# Reading a minibinder interface on BamE, mutation by mutation

A histidine sits on a strand of BamE, an outer membrane protein assembly factor, here from an unclassified betaproteobacterium. Its ring offers a binder both a flat face to lean on and nitrogens for hydrogen bonding. Every structure here is a prediction, and every statement about binding is inferred from those structures, with nothing measured.

Target sequence: MYTRALILMAALLCALPATAADPAPRGMPFEVYIRLEHGMTEGELVLRAGKPDHQSWDNVREGLKSYYYFPTLANPFITTISLRSGRIVDIERTRKTL

Starting minibinder, 69 residues: DEADERDQKFIDKMMFKLMDLLYEKDEKKFDKALEEFEKHVKKIKNPEIRKSGRSLLTYFTQMRKEVFQ

The predicted pose of the binder on its target:
């Protein structure tokens, strides 16, 4: 039941302006992480996962950008999404423990 | 361009270093690394990259309070 509610909340956020991603960073929930796919657009990534905690242009000429989602106490993973020309080309998730 | 790439790589490197030191609870090394990071960020000429660095400084300063205090 909660999984369906989370999907509905994500769909609502997809229908809302991107401003819904401005709240304090929360990292990337596992449920969102497992549904990410290579080729997914940057816009869809932001709608599903929210604004990244940090982003960086790795190579502007090649269109390479990285999104970083930071760990929290409840979700101890740093998730790094590599984008090429606005689409996901790599997804890395590394556990950090306090 | 080339300086911007160097600054961006520095920010990314220090982000992971600070994150590692925070989670290892190495306060002394964390504080030294945070000071080094702040000094470099102040010298960044590209305003978008500098803003990104300042955002990270705010994040790690807040996390320092939560982890070490």
């Amino acid at each position: 039941m909660y999984t369906r509610a989370l999907i509905l909340m994500a769909a609502l956020l997809c229908a809302l302006p991107a401003t819904a991603a401005d709240p304090a960073p929360r990292g990337m929930p596992f449920e969102v992480y497992i549904r990410l796919e290579h080729g997914m657009t940057e816009g869809e990534l932001v709608l599903r996962a929210g604004k990244p905690d940090h982003q960086s242009w790795d190579n502007v000429r090649e269109g390479l950008k990285s999104y970083y989602y930071f760990p929290t106490l409840a979700n101890p993973f740093i998730t790094t999404i590599s984008l090429r020309s606005g689409r996901i080309v790599d997804i890395e998730r590394t556990r950090k423990t306090l | 361009d080339e300086a911007d790439e160097r600054d961006q790589k520095f920010i990314d490197k220090m982000m992971f270093k600070l994150m590692d030191l925070l989670y290892e609870k190495d306060e002394k090394k964390f504080d030294k690394a945070l000071e080094e990071f702040e000094k470099h960020v102040k010298k960044i000429k590209n305003p978008e990259i500098r803003k990104s660095g300042r955002s990270l400084l705010t994040y790690f300063t807040q996390m320092r309070k939560e982890v070490f205090q």

That histidine is the target's His54. It shares the site's strands with Ser56 and Tyr68, while loops supply Phe70 to Leu73 and Lys96 to Leu98. The binder approaches with helices 1 and 3. Mutations are always in the binder, and each mutant is compared with the parent, the best design so far.

## Asp12 to His

What happens if this acid on helix 1 becomes a histidine?

Result: The mutation is predicted to be tolerated, and the parent stays. Asp12 hydrogen-bonds to the target's His54 and Ser56, but lies near the like charge of target Asp58. Histidine would remove that repulsion, yet the mutant has no reliable pose, so its contacts cannot be read.

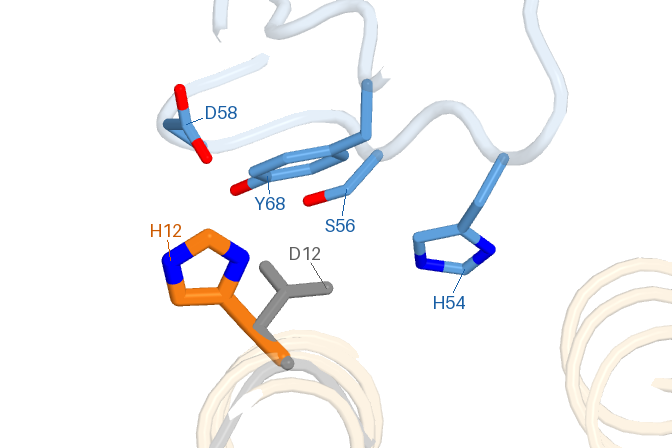
Asp12 to His, overlaid on the parent's pose near target His54, Ser56 and Asp58, with the old side chain gray, the new one orange and target residues blue. Only one of the repeated predictions is pictured each time, with dashes for its possible hydrogen bonds; the text counts only contacts that most of the models share.

## Asp20 to Trp

How does a bulky aromatic fare further along helix 1?

Result: It scores level with the parent, which is kept. Asp20 forms a salt bridge with target Lys96, whereas tryptophan finds no lasting partner. Binder Gln8 also lets go of target Ser56, and binder Asp12 no longer sits near target Asp58. The salt bridge appears dispensable here.

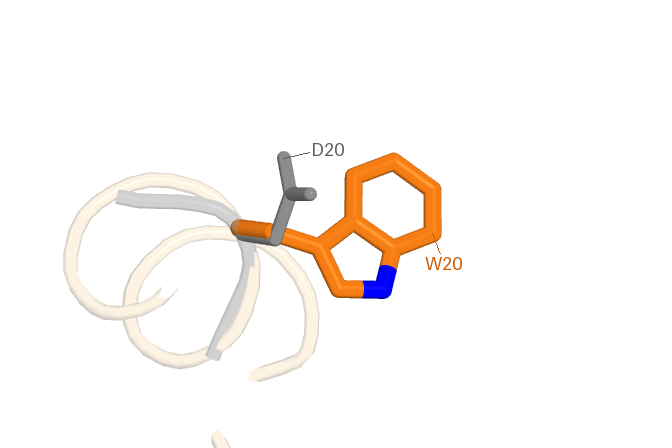
Asp20 to Trp, with the old binder overlaid on the new pose and no target residue near enough to draw.

## Phe16 to Tyr and Leu56 to Asp

What follows from adding a hydroxyl on helix 1 and an acid on helix 3?

Result: The pair brings a large predicted gain and becomes the parent. Tyr16 keeps phenylalanine's contact with target Tyr68 and adds a hydrogen bond to it. Binder Leu56 lay against the target's His54 and Phe70; Asp56 instead hydrogen-bonds to His54, a natural partner for a carboxylate. Binder Gln8 and Asp12 lose their links to target Ser56. This mutant alone cannot apportion the credit.

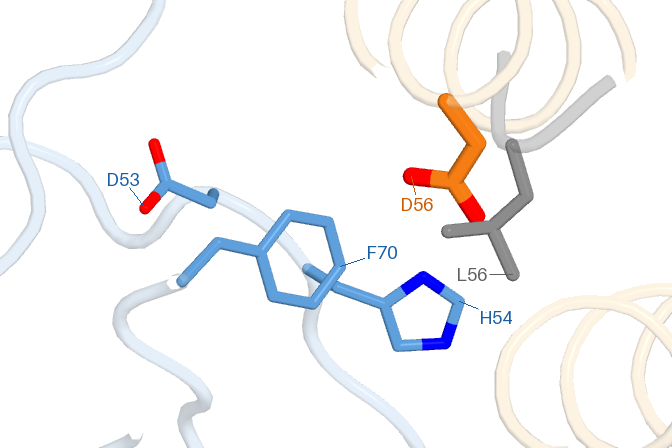
Leu56 to Asp, beside target Asp53, His54 and Phe70.

## Glu66 to Pro

What does proline do near the end of helix 3?

Result: No change is predicted, and Glu66 stays. Both side chains rest against target Leu73, which binder Met63 also reaches in the mutant. Proline usually disturbs a helix, but may cost little so close to the end of the chain.

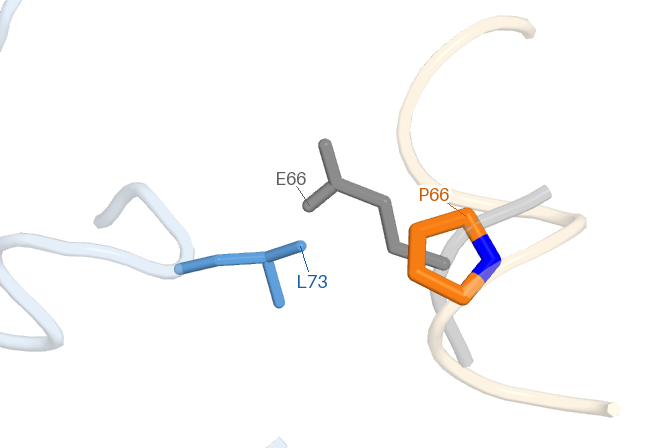
Glu66 to Pro by target Leu73, with the old binder overlaid on the new pose.

## Ile11 to Asn

And a small amide in place of a branched hydrocarbon on helix 1?

Result: This mutant scores above the parent and replaces it. Either residue only grazes target His54, and binder Tyr59 loses contact with target Pro25. The contacts do not explain the gain.

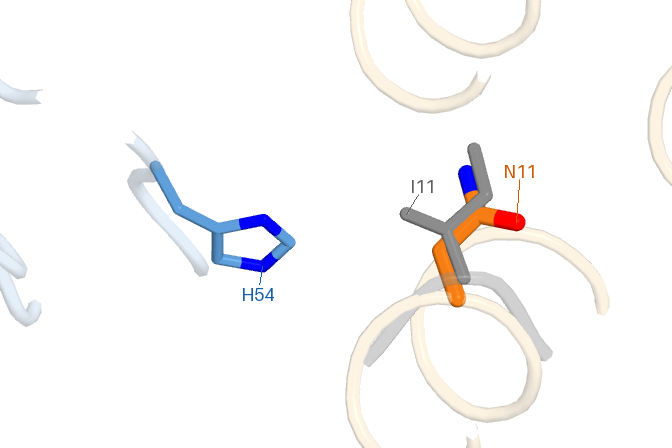
Ile11 to Asn, near target His54.

## Met19 to Phe

How does a rigid ring compare with this flexible helix 1 side chain?

Result: Phenylalanine is predicted to be tolerated, but is not carried forward. It retains methionine's contacts with the target's Phe70 and Pro71 and extends to Ile78, while binder Asp56 stops nestling against target His54. This nonpolar patch seems to accept either shape.

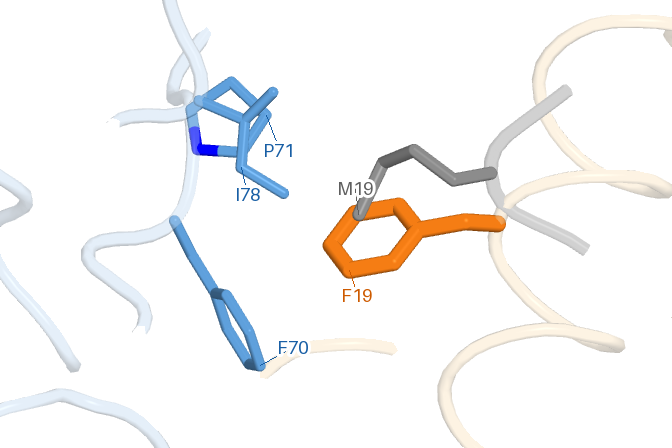
Met19 to Phe, with target Phe70, Pro71 and Ile78.

## Met15 to Arg

What if the methionine one turn earlier takes on a positive charge?

Result: The predicted loss is large, so the parent stands. Met15 lies against the rings of the target's His54, Tyr68 and Phe70. With arginine, the complex cannot be placed with confidence. A plausible reason is that a charged group is costly to bury among those rings.

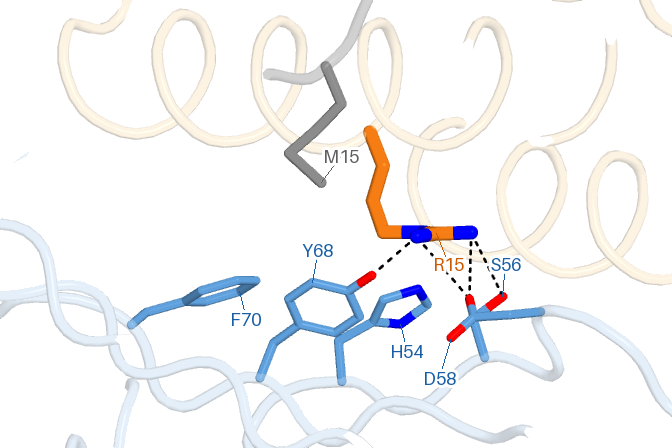
Arg in place of Met15, shown with target His54, Ser56, Asp58, Tyr68 and Phe70.

## Tyr23 to Glu

What comes of trading an aromatic for an acid late in helix 1?

Result: The mutation is predicted to be advantageous, and this mutant becomes the parent. Tyrosine spreads across the target's Pro71, Lys96, Thr97 and Leu98. Glutamate touches only Lys96 and Thr97, but forms a salt bridge with the lysine and a hydrogen bond to the threonine's backbone. Binder Lys25 now bonds to that backbone too. Matched polar groups apparently suit this loop better than broad coverage.

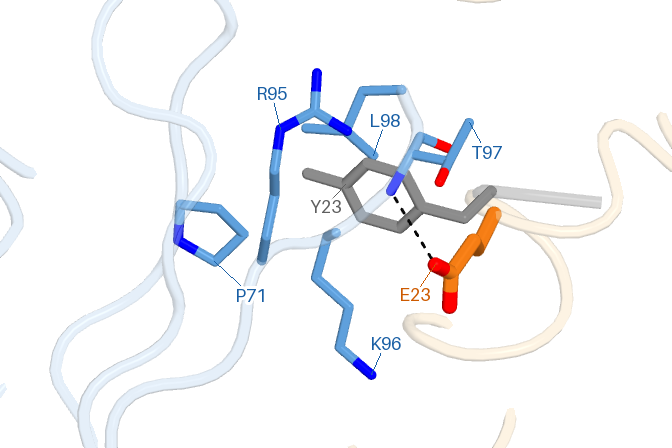
Tyr23 to Glu, with target Pro71 and the stretch from Arg95 to Leu98.

## Asp12 to Arg and Lys25 to Arg

How do arginines fare on helix 1 and in the loop that follows it?

Result: Together they score below the parent and are dropped. Arg12 gives up aspartate's hydrogen bond to target His54 for one to Ser56 and a salt bridge with Asp58. Arg25, like lysine, bonds to the backbone of target Thr97 and Leu98 and leans on Leu98. Binder Gln8 shifts from target Gln55 to Ser56 and Trp57, and binder Glu23 adds a bond to target Thr97. The lost His54 bond may outweigh these additions, though neither mutation is isolated.

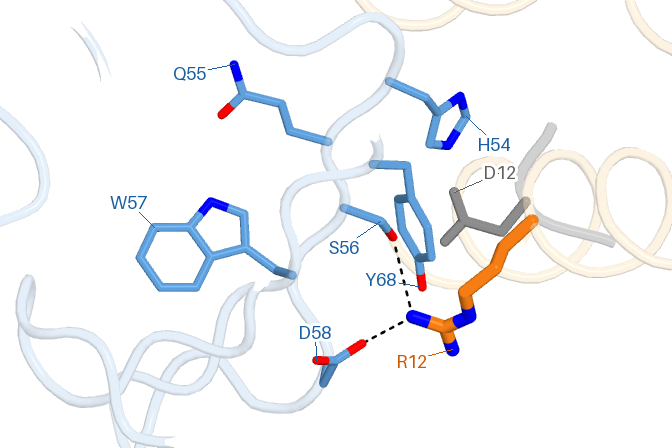
Asp12 to Arg, with target His54 through Asp58 and Tyr68.

## Leu22 to Lys and Glu66 to Ala

What about a charge added to helix 1 and another removed from helix 3?

Result: The combination is predicted to be severely damaging and is set aside. In the parent, Leu22 meets target Leu98 and Glu66 meets target Leu73; the mutant yields no trustworthy pose. Lysine may be a poor partner for a leucine, and alanine may be too short, but either mutation could be responsible.

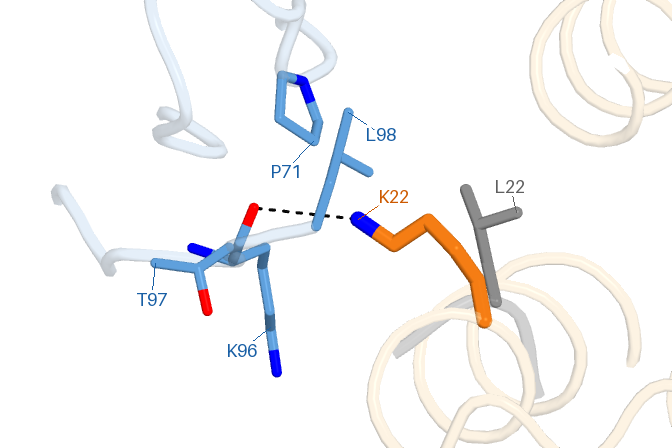
Leu22 to Lys, near target Pro71, Lys96, Thr97 and Leu98.

## Val67 to Ile

What does one extra carbon do at the end of helix 3?

Result: The prediction is essentially unchanged, and valine stays. Val67 just brushes the target's Leu73 and Leu98, whereas isoleucine settles against Leu98. Binder Gln8 loses its bond to the backbone of target Gln55. Closer contact at this edge brings no net benefit.

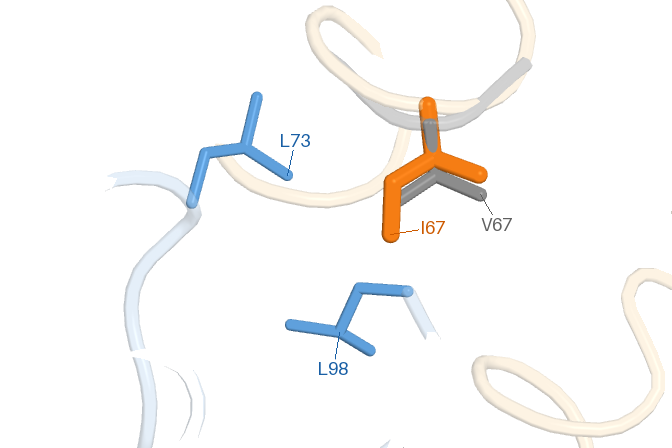
Val67 to Ile, with target Leu73 and Leu98.

## Glu23 to Leu

How does an aliphatic side chain perform at position 23?

Result: It scores far below the parent, so glutamate is kept. Leucine touches the target's Lys96 and Leu98 but cannot make the salt bridge or the bond to the Thr97 backbone. Binder Lys25 also loses its Thr97 bond and its packing against Leu98, although binder Met63 gains contact with Leu98. With tyrosine also ranking below glutamate, the polar network looks like what matters here.

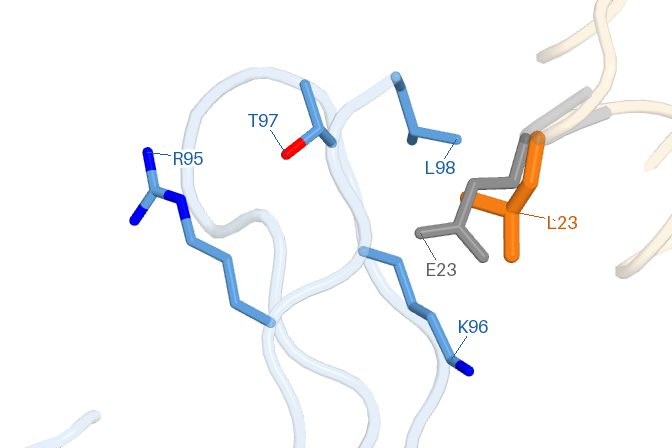
Glu23 to Leu, with target Arg95, Lys96, Thr97 and Leu98.

## Met15 to Tyr and Tyr16 to Ile

What if the aromatic ring moves back one position on helix 1?

Result: This is a large predicted loss, and the parent remains. Met15's fit among the target's rings and Tyr16's bond to target Tyr68 give way to an uncertain pose. Tyrosine may be too bulky at position 15, but isoleucine's share cannot be separated.

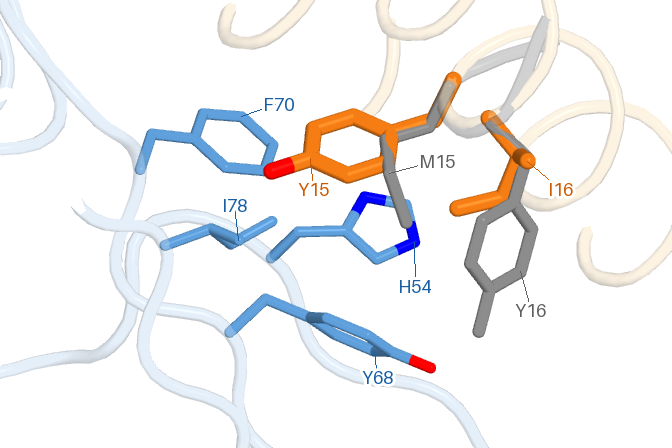
Met15 to Tyr and Tyr16 to Ile, overlaid on the parent's pose with target His54, Tyr68, Phe70 and Ile78.

## Met15 to Gln

What about a neutral, polar side chain of similar length?

Result: Glutamine is predicted to be damaging and is not adopted. It still reaches the target's His54 and Phe70, but loses Tyr68. Its amide probably suits this aromatic surface less well than methionine's nonpolar thioether.

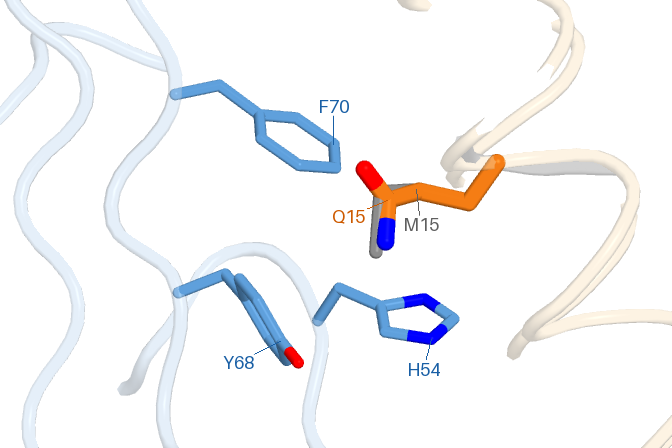
Met15 to Gln, with target His54, Tyr68 and Phe70.

## Asp12 to Glu

How much does length matter when the charge is unchanged?

Result: The longer acid gives a predicted loss, so aspartate stays. Glutamate hydrogen-bonds to target Tyr68 in place of His54 and comes near the like charge of Asp58. Binder Gln8 again leaves target Gln55 for Ser56 and Trp57. As in the arginine mutant, the His54 bond disappears, which suggests that a short reach suits this parent.

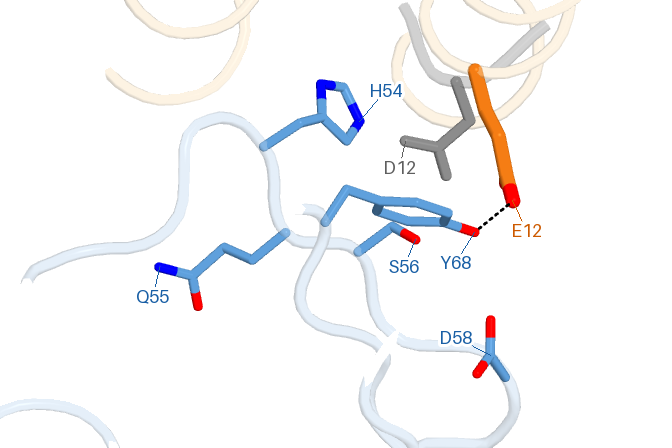
Asp12 to Glu, with target His54, Gln55, Ser56, Asp58 and Tyr68.

## Met15 to His

How does a small aromatic ring do at position 15?

Result: The mutant scores far below the parent and is discarded. No dependable pose emerges to replace methionine's contacts with the target's His54, Tyr68 and Phe70. Every replacement tried here is more polar than methionine, so the position likely favors a flexible, nonpolar side chain.

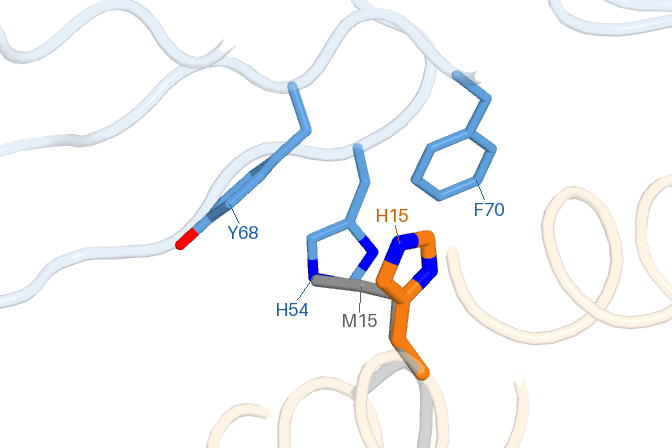
Met15 to His, overlaid on the parent's pose with target His54, Tyr68 and Phe70.

## Tyr16 to Arg

What does a positive charge do at the neighboring position?

Result: Arginine is predicted to be tolerated, and the parent is unchanged. It only skims target Tyr68, which tyrosine both leans on and bonds to. Binder Asp12 gains contact with target Ser56, and binder Gln8 loses its bond to target Gln55. Position 16 seems less demanding than position 15.

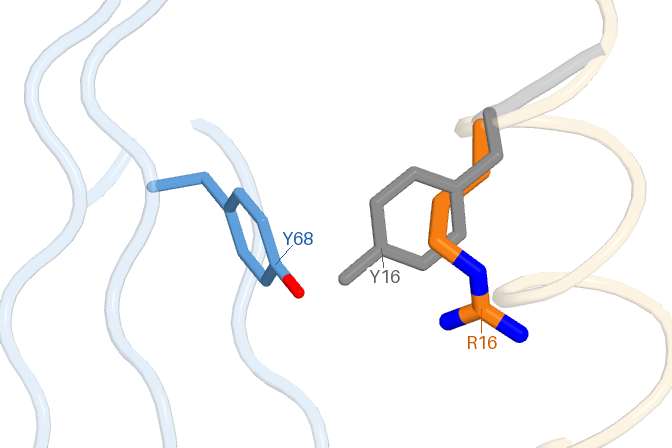
Tyr16 to Arg, beside target Tyr68.

## Tyr16 to Asn

And a much shorter side chain there?

Result: Asparagine scores about the same as tyrosine, which is retained. Asn16 keeps no persistent contact with the target, and binder Gln8 again loses its bond to target Gln55. Even giving up target Tyr68 at this position has no evident predicted cost.

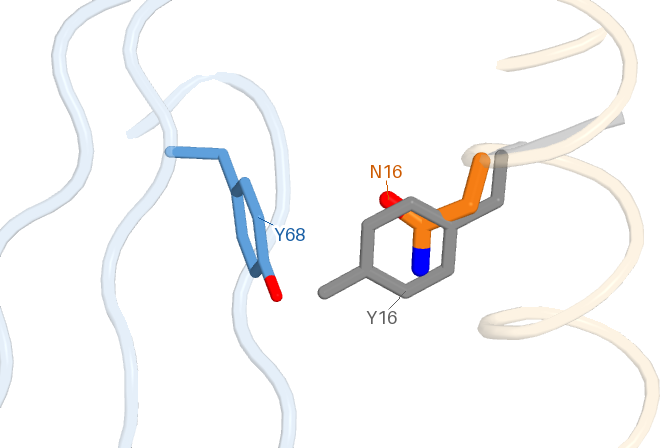
Tyr16 to Asn, near target Tyr68.

## Tyr16 to Phe

What happens when the starting residue returns?

Result: The reversal is predicted to be neutral, and Tyr16 stays. Phenylalanine rests on target Tyr68 without the hydrogen bond. Since the hydroxyl is dispensable in this parent, the earlier paired gain probably came mostly from Leu56 to Asp.

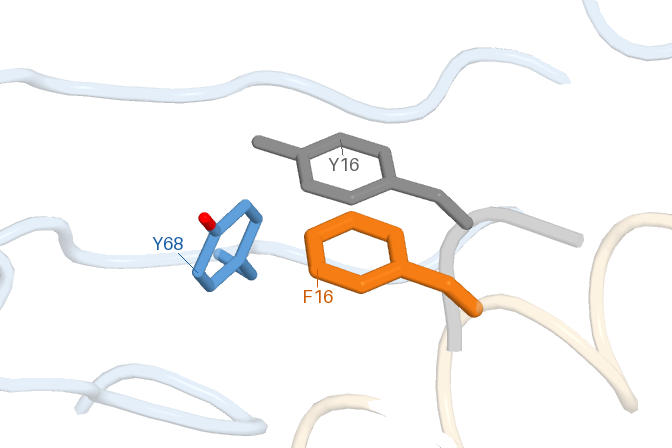
Tyr16 to Phe, beside target Tyr68.

## The resulting design

The best design carries Ile11 to Asn, Phe16 to Tyr, Tyr23 to Glu and Leu56 to Asp. It scores far above the start, and its interface is predicted with confidence.

Final sequence: DEADERDQKFNDKMMYKLMDLLEEKDEKKFDKALEEFEKHVKKIKNPEIRKSGRSDLTYFTQMRKEVFQ

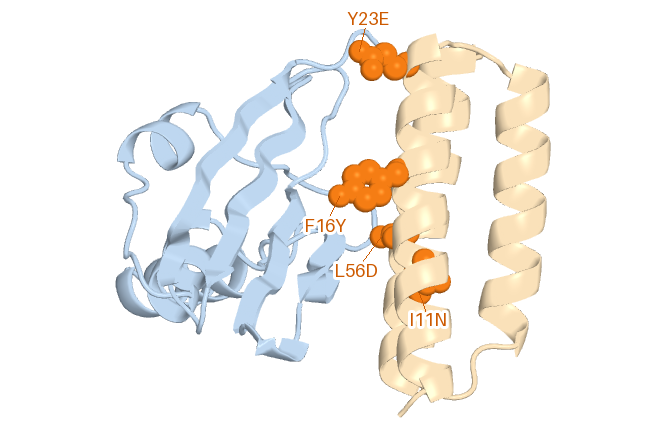
The whole final complex, with the target pale blue, the binder pale orange and side chains that differ from the start as orange spheres.

## What BamE asks of a binder

The predictions favor methionine at binder position 15, against the target's His54, Tyr68 and Phe70, and short acids at 12 and 56 that hydrogen-bond to His54. At the target's Lys96 to Leu98 loop, they favor glutamate at 23, pairing with Lys96 while binder Lys25 holds the backbone.

Nonpolar contacts complete the modelled interface: methionine or phenylalanine at 19 against target Phe70 and Pro71, and Leu22 against target Leu98. Position 16 accepts varied side chains, and asparagine is favored over isoleucine at 11 for reasons the contacts leave open.

The predictions argue against polar or charged residues at 15, leucine or tyrosine at 23, and a longer acid at 12. Arginines at 12 and 25, and Lys22 with Ala66, are disfavored as pairs.